Client: The target is ribonuclease VapC from Actinomycetes.

Target sequence: MIILDTNVVSEVLKPQPDARVVAWMESLTADVAITAVTLAELLAGLRRLPNDKRKTDLAAAVETAIRPYRDTRAIIAFDVLAAPRYAEILAARERGGLPISTGDAQIAAICRAHDATCATRNVKDFVHTGIALIDPWTGEAQSPTV

Starting minibinder: MEEKKRELLEKFDKRMEELEKAVKEGASNETLIEKEDAVMEVFEELLDFRDDEEVKEAFKRIQKLFFRVAIYQGKELAKEGISF

Folding the sequences together gives this model.
Amino acid sequence: MIILDTNVVSEVLKPQPDARVVAWMESLTADVAITAVTLAELLAGLRRLPNDKRKTDLAAAVETAIRPYRDTRAIIAFDVLAAPRYAEILAARERGGLPISTGDAQIAAICRAHDATCATRNVKDFVHTGIALIDPWTGEAQSPTV
Amino acid sequence: MEEKKRELLEKFDKRMEELEKAVKEGASNETLIEKEDAVMEVFEELLDFRDDEEVKEAFKRIQKLFFRVAIYQGKELAKEGISF
């Protein structure tokens, strides 16, 4: 299973998305999911826009992109399965002097709970979280590190 | 294999083809939304068969097609000076 980080989903919604990311998305044969954290970030981003036609049109594009995930139950919540992994990740990163954001720690915890690979542009933000990583912009994969 | 599942998959395939054609022909956002709704109507009935491998493959197909539609919508916004 591959879980898309917010920056991958956001890239697809840009007026001119990177062709490498688009091609990577089209090539996928694995099960694909997003997290409720990513959904929350997308919706929060929309609410920060001025209330005009641009926001309305962009909200329609966001809805089109996420609708299949919502309706197939492929939006994975941060829940009791992820909570122990979150605590472990947060503590290890703080001890290592590499603090991790709450959102990234939650996404990483969800990925660990589901044995999922995280697709992200910001591979460095997820080092030492114990998850496999893919950068869709380069096609490079990283094995899990602790 | 249930006859209802087969009928729904055939209906789903046809509506997916109609949406894909509409995107390739540069249809209006209003037309695209109508075609999306038609796909999702059949898809909701397919959820009763969510553990079936053919239905799981249909789920992957809808994810990819809807991303393609969203990319197209973003390009039309850029032509009008609207961006994300």

Consultant: All structures and outcomes discussed here are computational predictions, not assay results.

Client: What does K60R, in the binder's third helix, do?

Consultant: It is predicted to be neutral, so the starting design stays. Arginine keeps lysine's salt bridge to target D31 but loses its hydrogen bond to the backbone of target T29, which suggests that bond is dispensable.

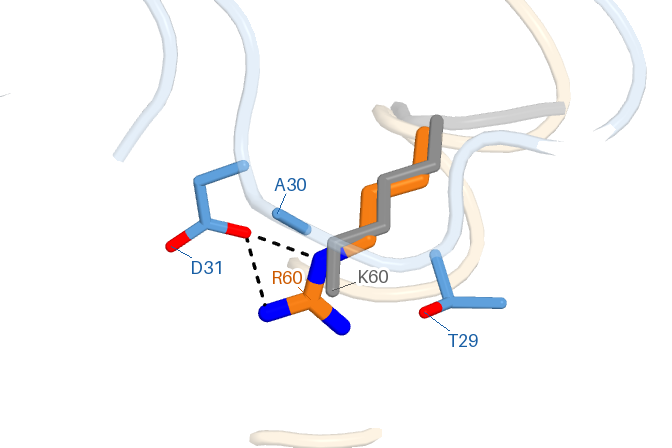
K60R beside target T29, A30 and D31, with the old side chain gray, the new one orange and target residues blue. Each close-up shows one of several predicted models, with close polar atoms joined by dashes; only those that persist from model to model count as bonds in the text.

Client: What about I62L with F66R, on the same helix?

Consultant: That variant is far inferior by the score. Originally, binder I62 rests on target P68, and F66 covers target T64 and P68. The variant has no reliable docked arrangement, so its contacts are unknown. Charge may suit this largely nonpolar patch poorly, but the mutations are not separated here.

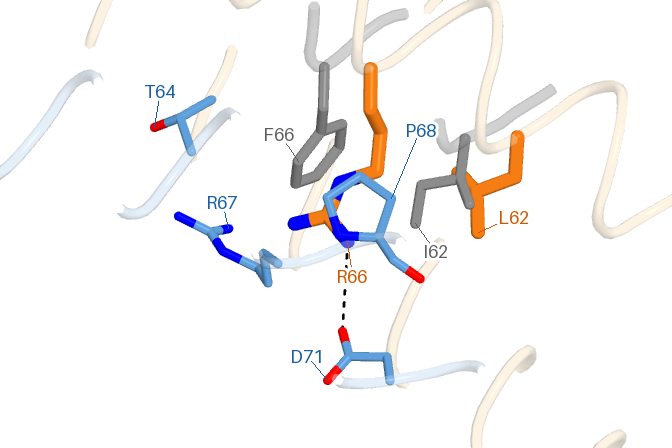
F66R and I62L with target T64, R67, P68 and D71.

Client: How does K60Y fare?

Consultant: It is predicted to be deleterious. Tyrosine lies against target T29 and A30, giving up the hydrogen bond and salt bridge, while binder F67 loses target A65. Since arginine is tolerated, positive charge near target D31 seems to be what matters.

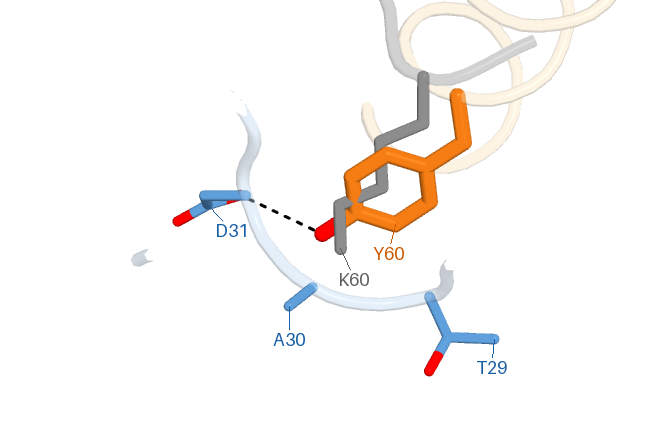
K60Y near target T29, A30 and D31.

Client: And Q73M, farther along the third helix?

Consultant: This variant is superior by the score and becomes the best design so far. Glutamine touches target A61 and hydrogen-bonds to T64. Methionine packs against both, and binder A70 also reaches T64. Nonpolar contact apparently serves this face of the target helix better than that hydrogen bond.

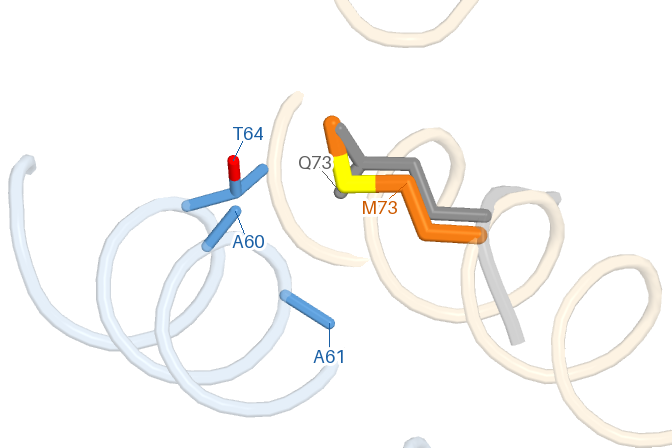
Q73M with target A60, A61 and T64.

Client: With M73 carried forward, what happens with D37Q in the second helix and F67K in the third?

Consultant: The pair is predicted to be strongly deleterious. Beforehand, binder D37 forms a salt bridge with target R67, and binder F67 nestles among target L4, V12, M25, A65 and Y69. Afterward, the binder cannot be placed with confidence. Burying lysine in a hydrophobic pocket is a plausible cause, though removing the salt bridge may contribute.

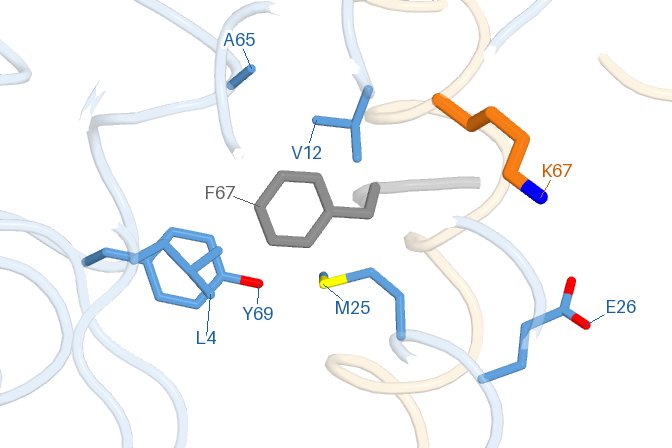
F67K with target L4, V12, M25, E26, A65 and Y69.

Client: What of I33A in the second helix plus A78V in the third?

Consultant: By the score, it is inferior to the best design so far. Binder I33 only grazes target A60, and A78 sits on target P15; neither replacement holds a steady contact. Binder M73 gains target A60, but the tail residues S83 and F84 lose target P15 and L13, respectively. Branched valine may fit poorly where alanine sits, although either mutation could be responsible.

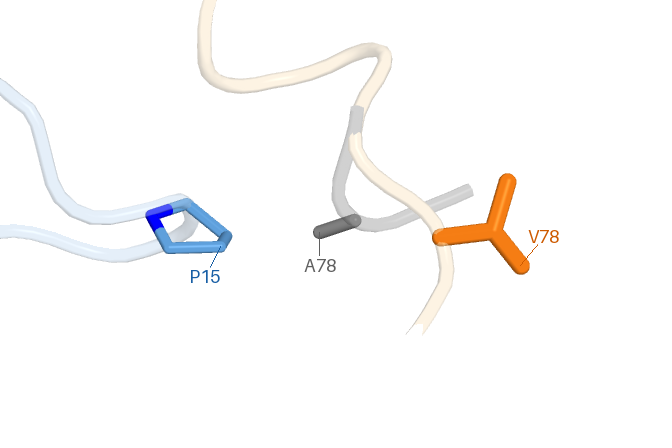
A78V beside target P15.

Client: Suppose K64Q in the third helix comes with F84I at the tail?

Consultant: The combination is predicted to be neutral and is not kept. Glutamine gives up lysine's hydrogen bonds to the backbone of target E26 and L28. Isoleucine has no stable contact, whereas phenylalanine reaches target L13, L42, L46, L58 and V62. The salt bridges to target D31 and E26 also vanish. The contacts do not explain why so much loss costs so little.

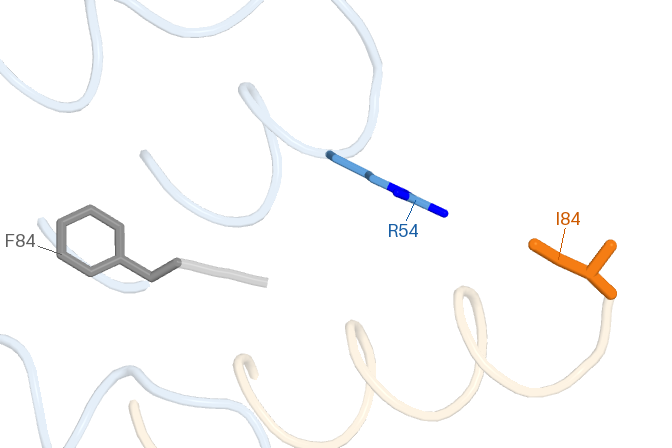
F84I with target R54, the old binder superimposed on the new pose.

Client: What if two side chains shorten, through E36D in the second helix and I82V in the third?

Consultant: The result is inferior by the score. Aspartate preserves glutamate's hydrogen bond to target T64 but not its packing, and valine only brushes target R54, which isoleucine lies against. Binder S83 also leaves target P15. Reduced reach at either site could account for this.

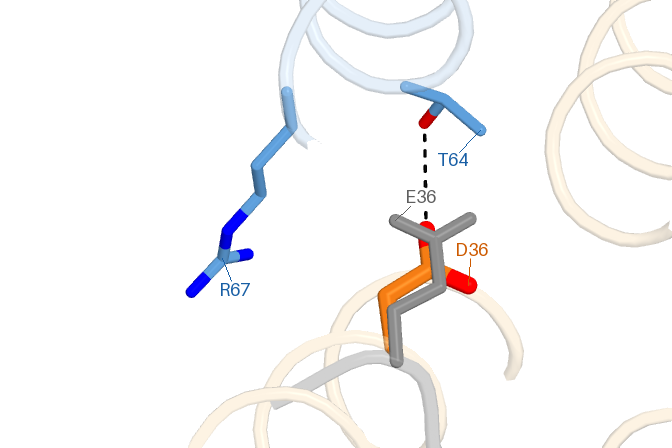
E36D near target T64 and R67.

Client: How about F59Y and G81E, both in the third helix?

Consultant: They leave the score about level, so neither is adopted. Binder F59 touches target T72; tyrosine adds packing on target P68 and hydrogen bonds to T72 and the P68 backbone. Glutamate skims target P15, where glycine has no steady contact. The binder's tail loses its hold on target P15 and L13, yet none of this yields a net change.

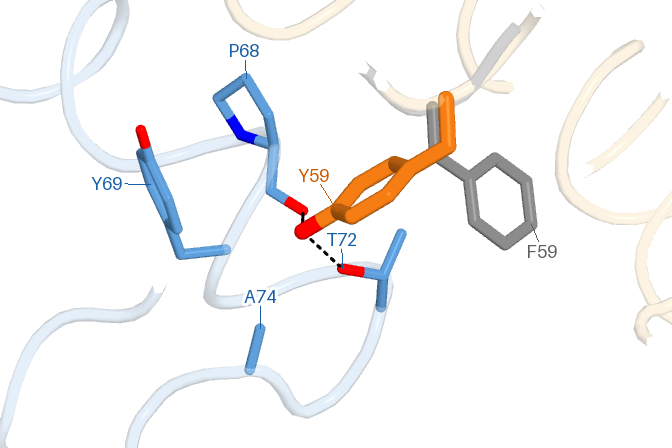
F59Y with target P68, Y69, T72 and A74.

Client: What do F67M and F84L do together?

Consultant: They are predicted to be beneficial, and both join the best design so far. Methionine keeps target V12 and M25, adds E26, and gives up L4, A65 and Y69. Leucine retains only target L13 and L58 from phenylalanine's patch, while binder K64 gains packing on target E26. Smaller hydrophobic side chains may fit with less strain, but neither mutation can be credited alone.

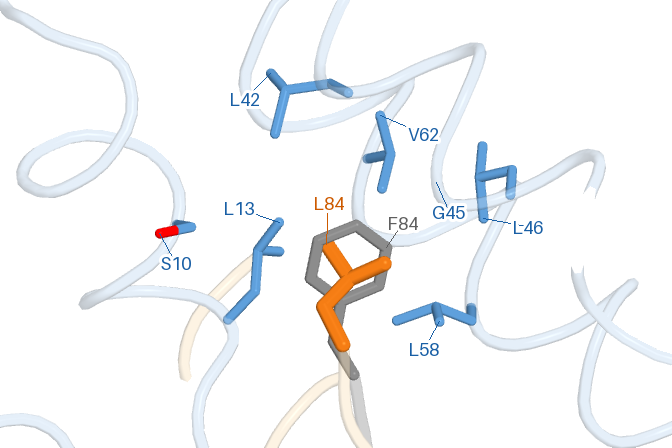
F84L with target residues including L13, L42, L46, L58 and V62.

Client: On that background, what about I62L with G74V, in the third helix?

Consultant: The variant is superior by the score, making it the best design so far. Leucine rests on target P68 just as isoleucine does. Glycine scarcely reaches target L13, K14 and P15, whereas valine packs against all of them. Binder M67 trades target E26 for A65, while I71 loses target P17 and S83 loses P15. Valine filling a gap is the likeliest explanation, though leucine may contribute.

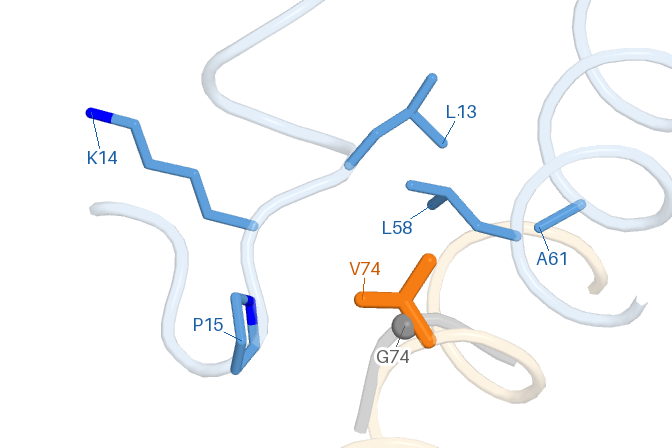
G74V with target L13, K14, P15, L58 and A61.

Client: Keeping those, how do L47F in the second helix and L62K fare?

Consultant: They are predicted to be strongly deleterious. Binder L47 only grazes target D71, while phenylalanine leans on target R73. Lysine nearly loses leucine's contact with target P68, and binder F66 and L77 lose target T64 and L58, respectively. A charge beside the proline may unsettle packing along the helix, but L47F is not ruled out.

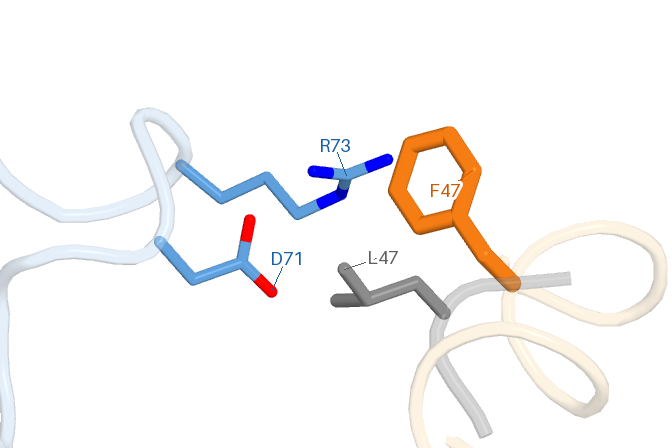
L47F near target D71 and R73.

Client: What does K60R do in the current design?

Consultant: Again it is predicted to be neutral, and lysine stays. Arginine retains the salt bridge to target D31 and packing on T29, but not the backbone hydrogen bond. New contacts from binder F59 to target P68 and A74, and from R68 to target E26, bring no evident advantage.

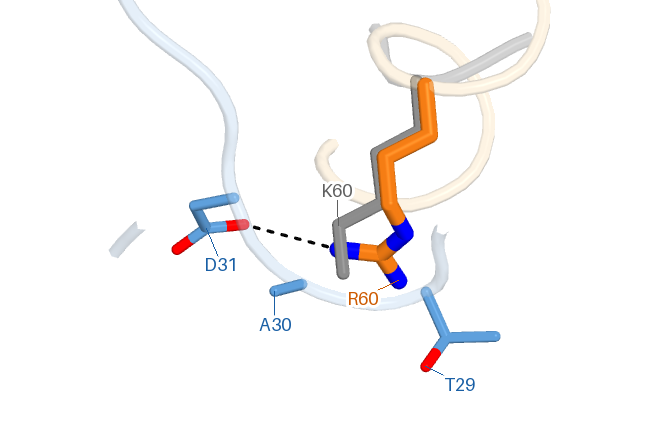
K60R with target T29, A30 and D31.

Client: And F59Y by itself?

Consultant: It is comparable by the score, so phenylalanine remains. Tyrosine again keeps target T72, adds P68 and hydrogen-bonds to both. A hydroxyl must shed water to make such bonds, which may cancel their benefit.

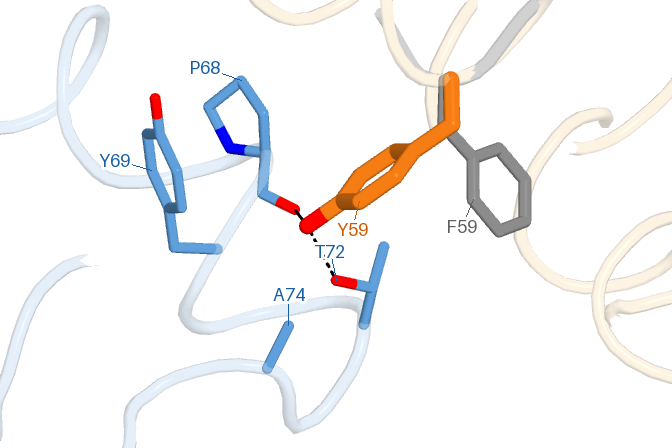
F59Y beside target P68, Y69, T72 and A74.

Client: What about M40Y in the second helix with Q63V in the third?

Consultant: This one is far inferior by the score. Tyrosine preserves methionine's packing on target R67 and D71 and adds a hydrogen bond to the R67 backbone. Valine still touches target Y69 but cannot make glutamine's hydrogen bond to the backbone of target V32. Leaving that backbone group unpaired may be costly, although tyrosine's bulk could also matter.

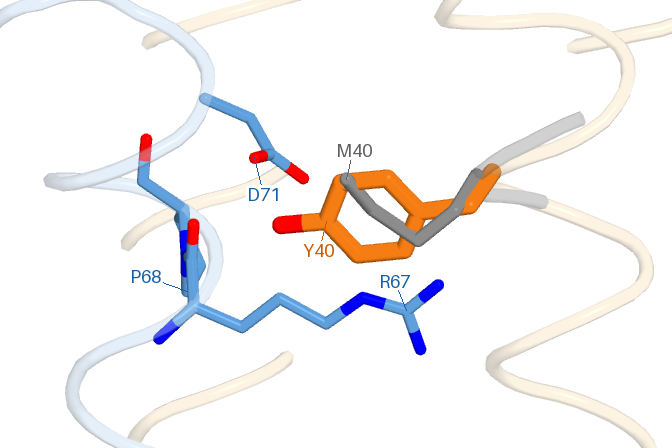
M40Y with target R67, P68 and D71.

Client: Does E44K, a charge reversal in the second helix, change anything?

Consultant: It is predicted to be neutral and is not retained. Glutamate sits near the similarly charged target D71. Lysine removes that pairing but hardly touches D71 and forms no salt bridge. The repulsion is probably weak, perhaps screened by water.

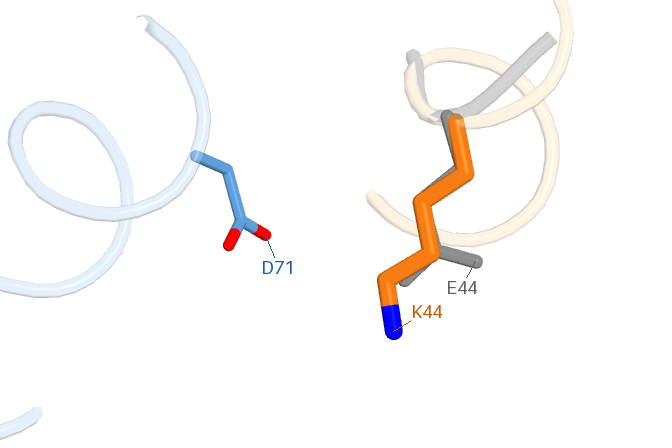
E44K beside target D71.

Client: How about R50D, in a binder loop, together with F66A?

Consultant: The predicted effect is strongly deleterious. Aspartate turns a like-charge pairing with target R73 into a salt bridge. Alanine keeps target P68 but loses phenylalanine's contact with T64. Despite some gains elsewhere, binder E36 loses its hydrogen bond to T64, A70 its packing there, and M67 its contact with target V12. Both variants that replace F66 fare very poorly, suggesting the ring matters, though each carries another mutation.

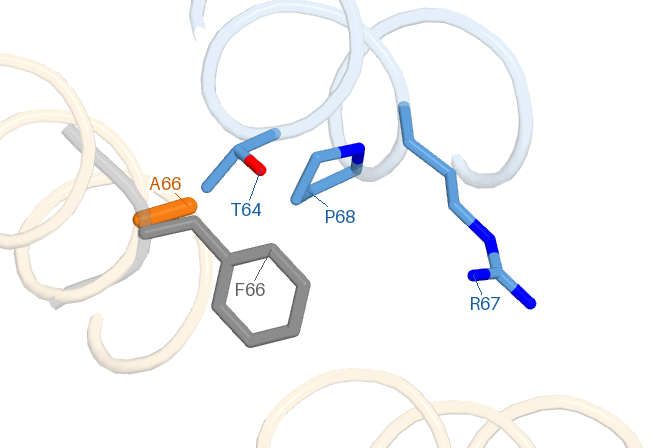
F66A with target T64, R67 and P68.

Client: And Q63F with L77F, in the third helix?

Consultant: That pair is inferior by the score. Binder F77 contacts target D57 and L58, as leucine does. F63 packs against target V32 and Y69 but lacks glutamine's hydrogen bond to the V32 backbone. The variant containing Q63V shares that loss, which points to the bond without isolating it.

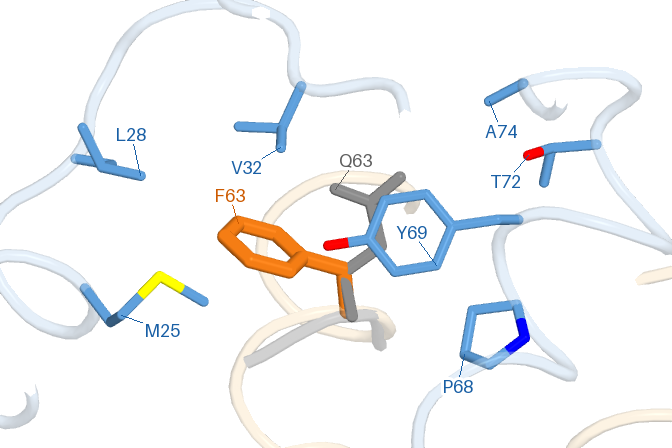
Q63F with target residues including M25, L28, V32 and Y69.

Client: Which design is best overall?

Consultant: The one carrying I62L, F67M, Q73M, G74V and F84L. It is far superior to the start by the score, and its interface is predicted with confidence.

Final sequence: MEEKKRELLEKFDKRMEELEKAVKEGASNETLIEKEDAVMEVFEELLDFRDDEEVKEAFKRLQKLFMRVAIYMVKELAKEGISL

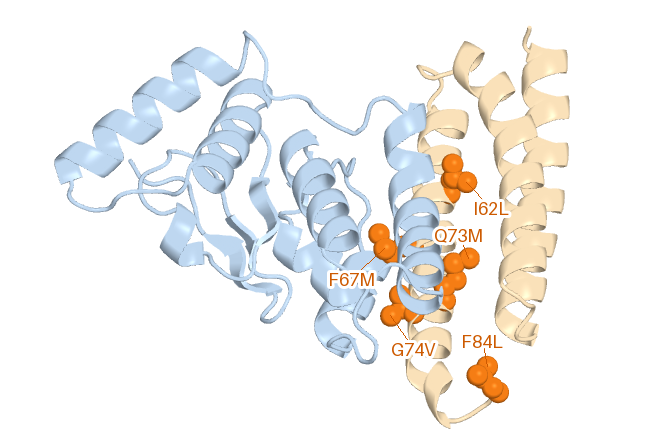
The whole final complex, with the target pale blue, the binder pale orange and side chains that differ from the start as orange spheres.

Client: So what does this target want from a binder?

Consultant: The predictions favor a largely hydrophobic face on the binder's third helix. That means leucine or isoleucine at 62 against target P68, phenylalanine at 66 over target T64 and P68, methionine at 67 among target V12, M25 and A65, methionine at 73 on target A61, and valine at 74 against target L13, K14 and P15. Among the gains, only Q73M is isolated. Binder L84 has no steady contact in the final model, so the tail looks less important.

Around that face, the predictions favor keeping glutamine at 63 for the target V32 backbone, a positive residue at 60 near target D31, and binder E36 and D37 opposite target T64 and R67. Mostly from paired mutations, they argue against charge at 62, 66 or 67, shrinking 66, enlarging A78, and a nonpolar side chain at 63. Extra hydrogen bonds at 59 and charge reversal at 44 bring no predicted gain.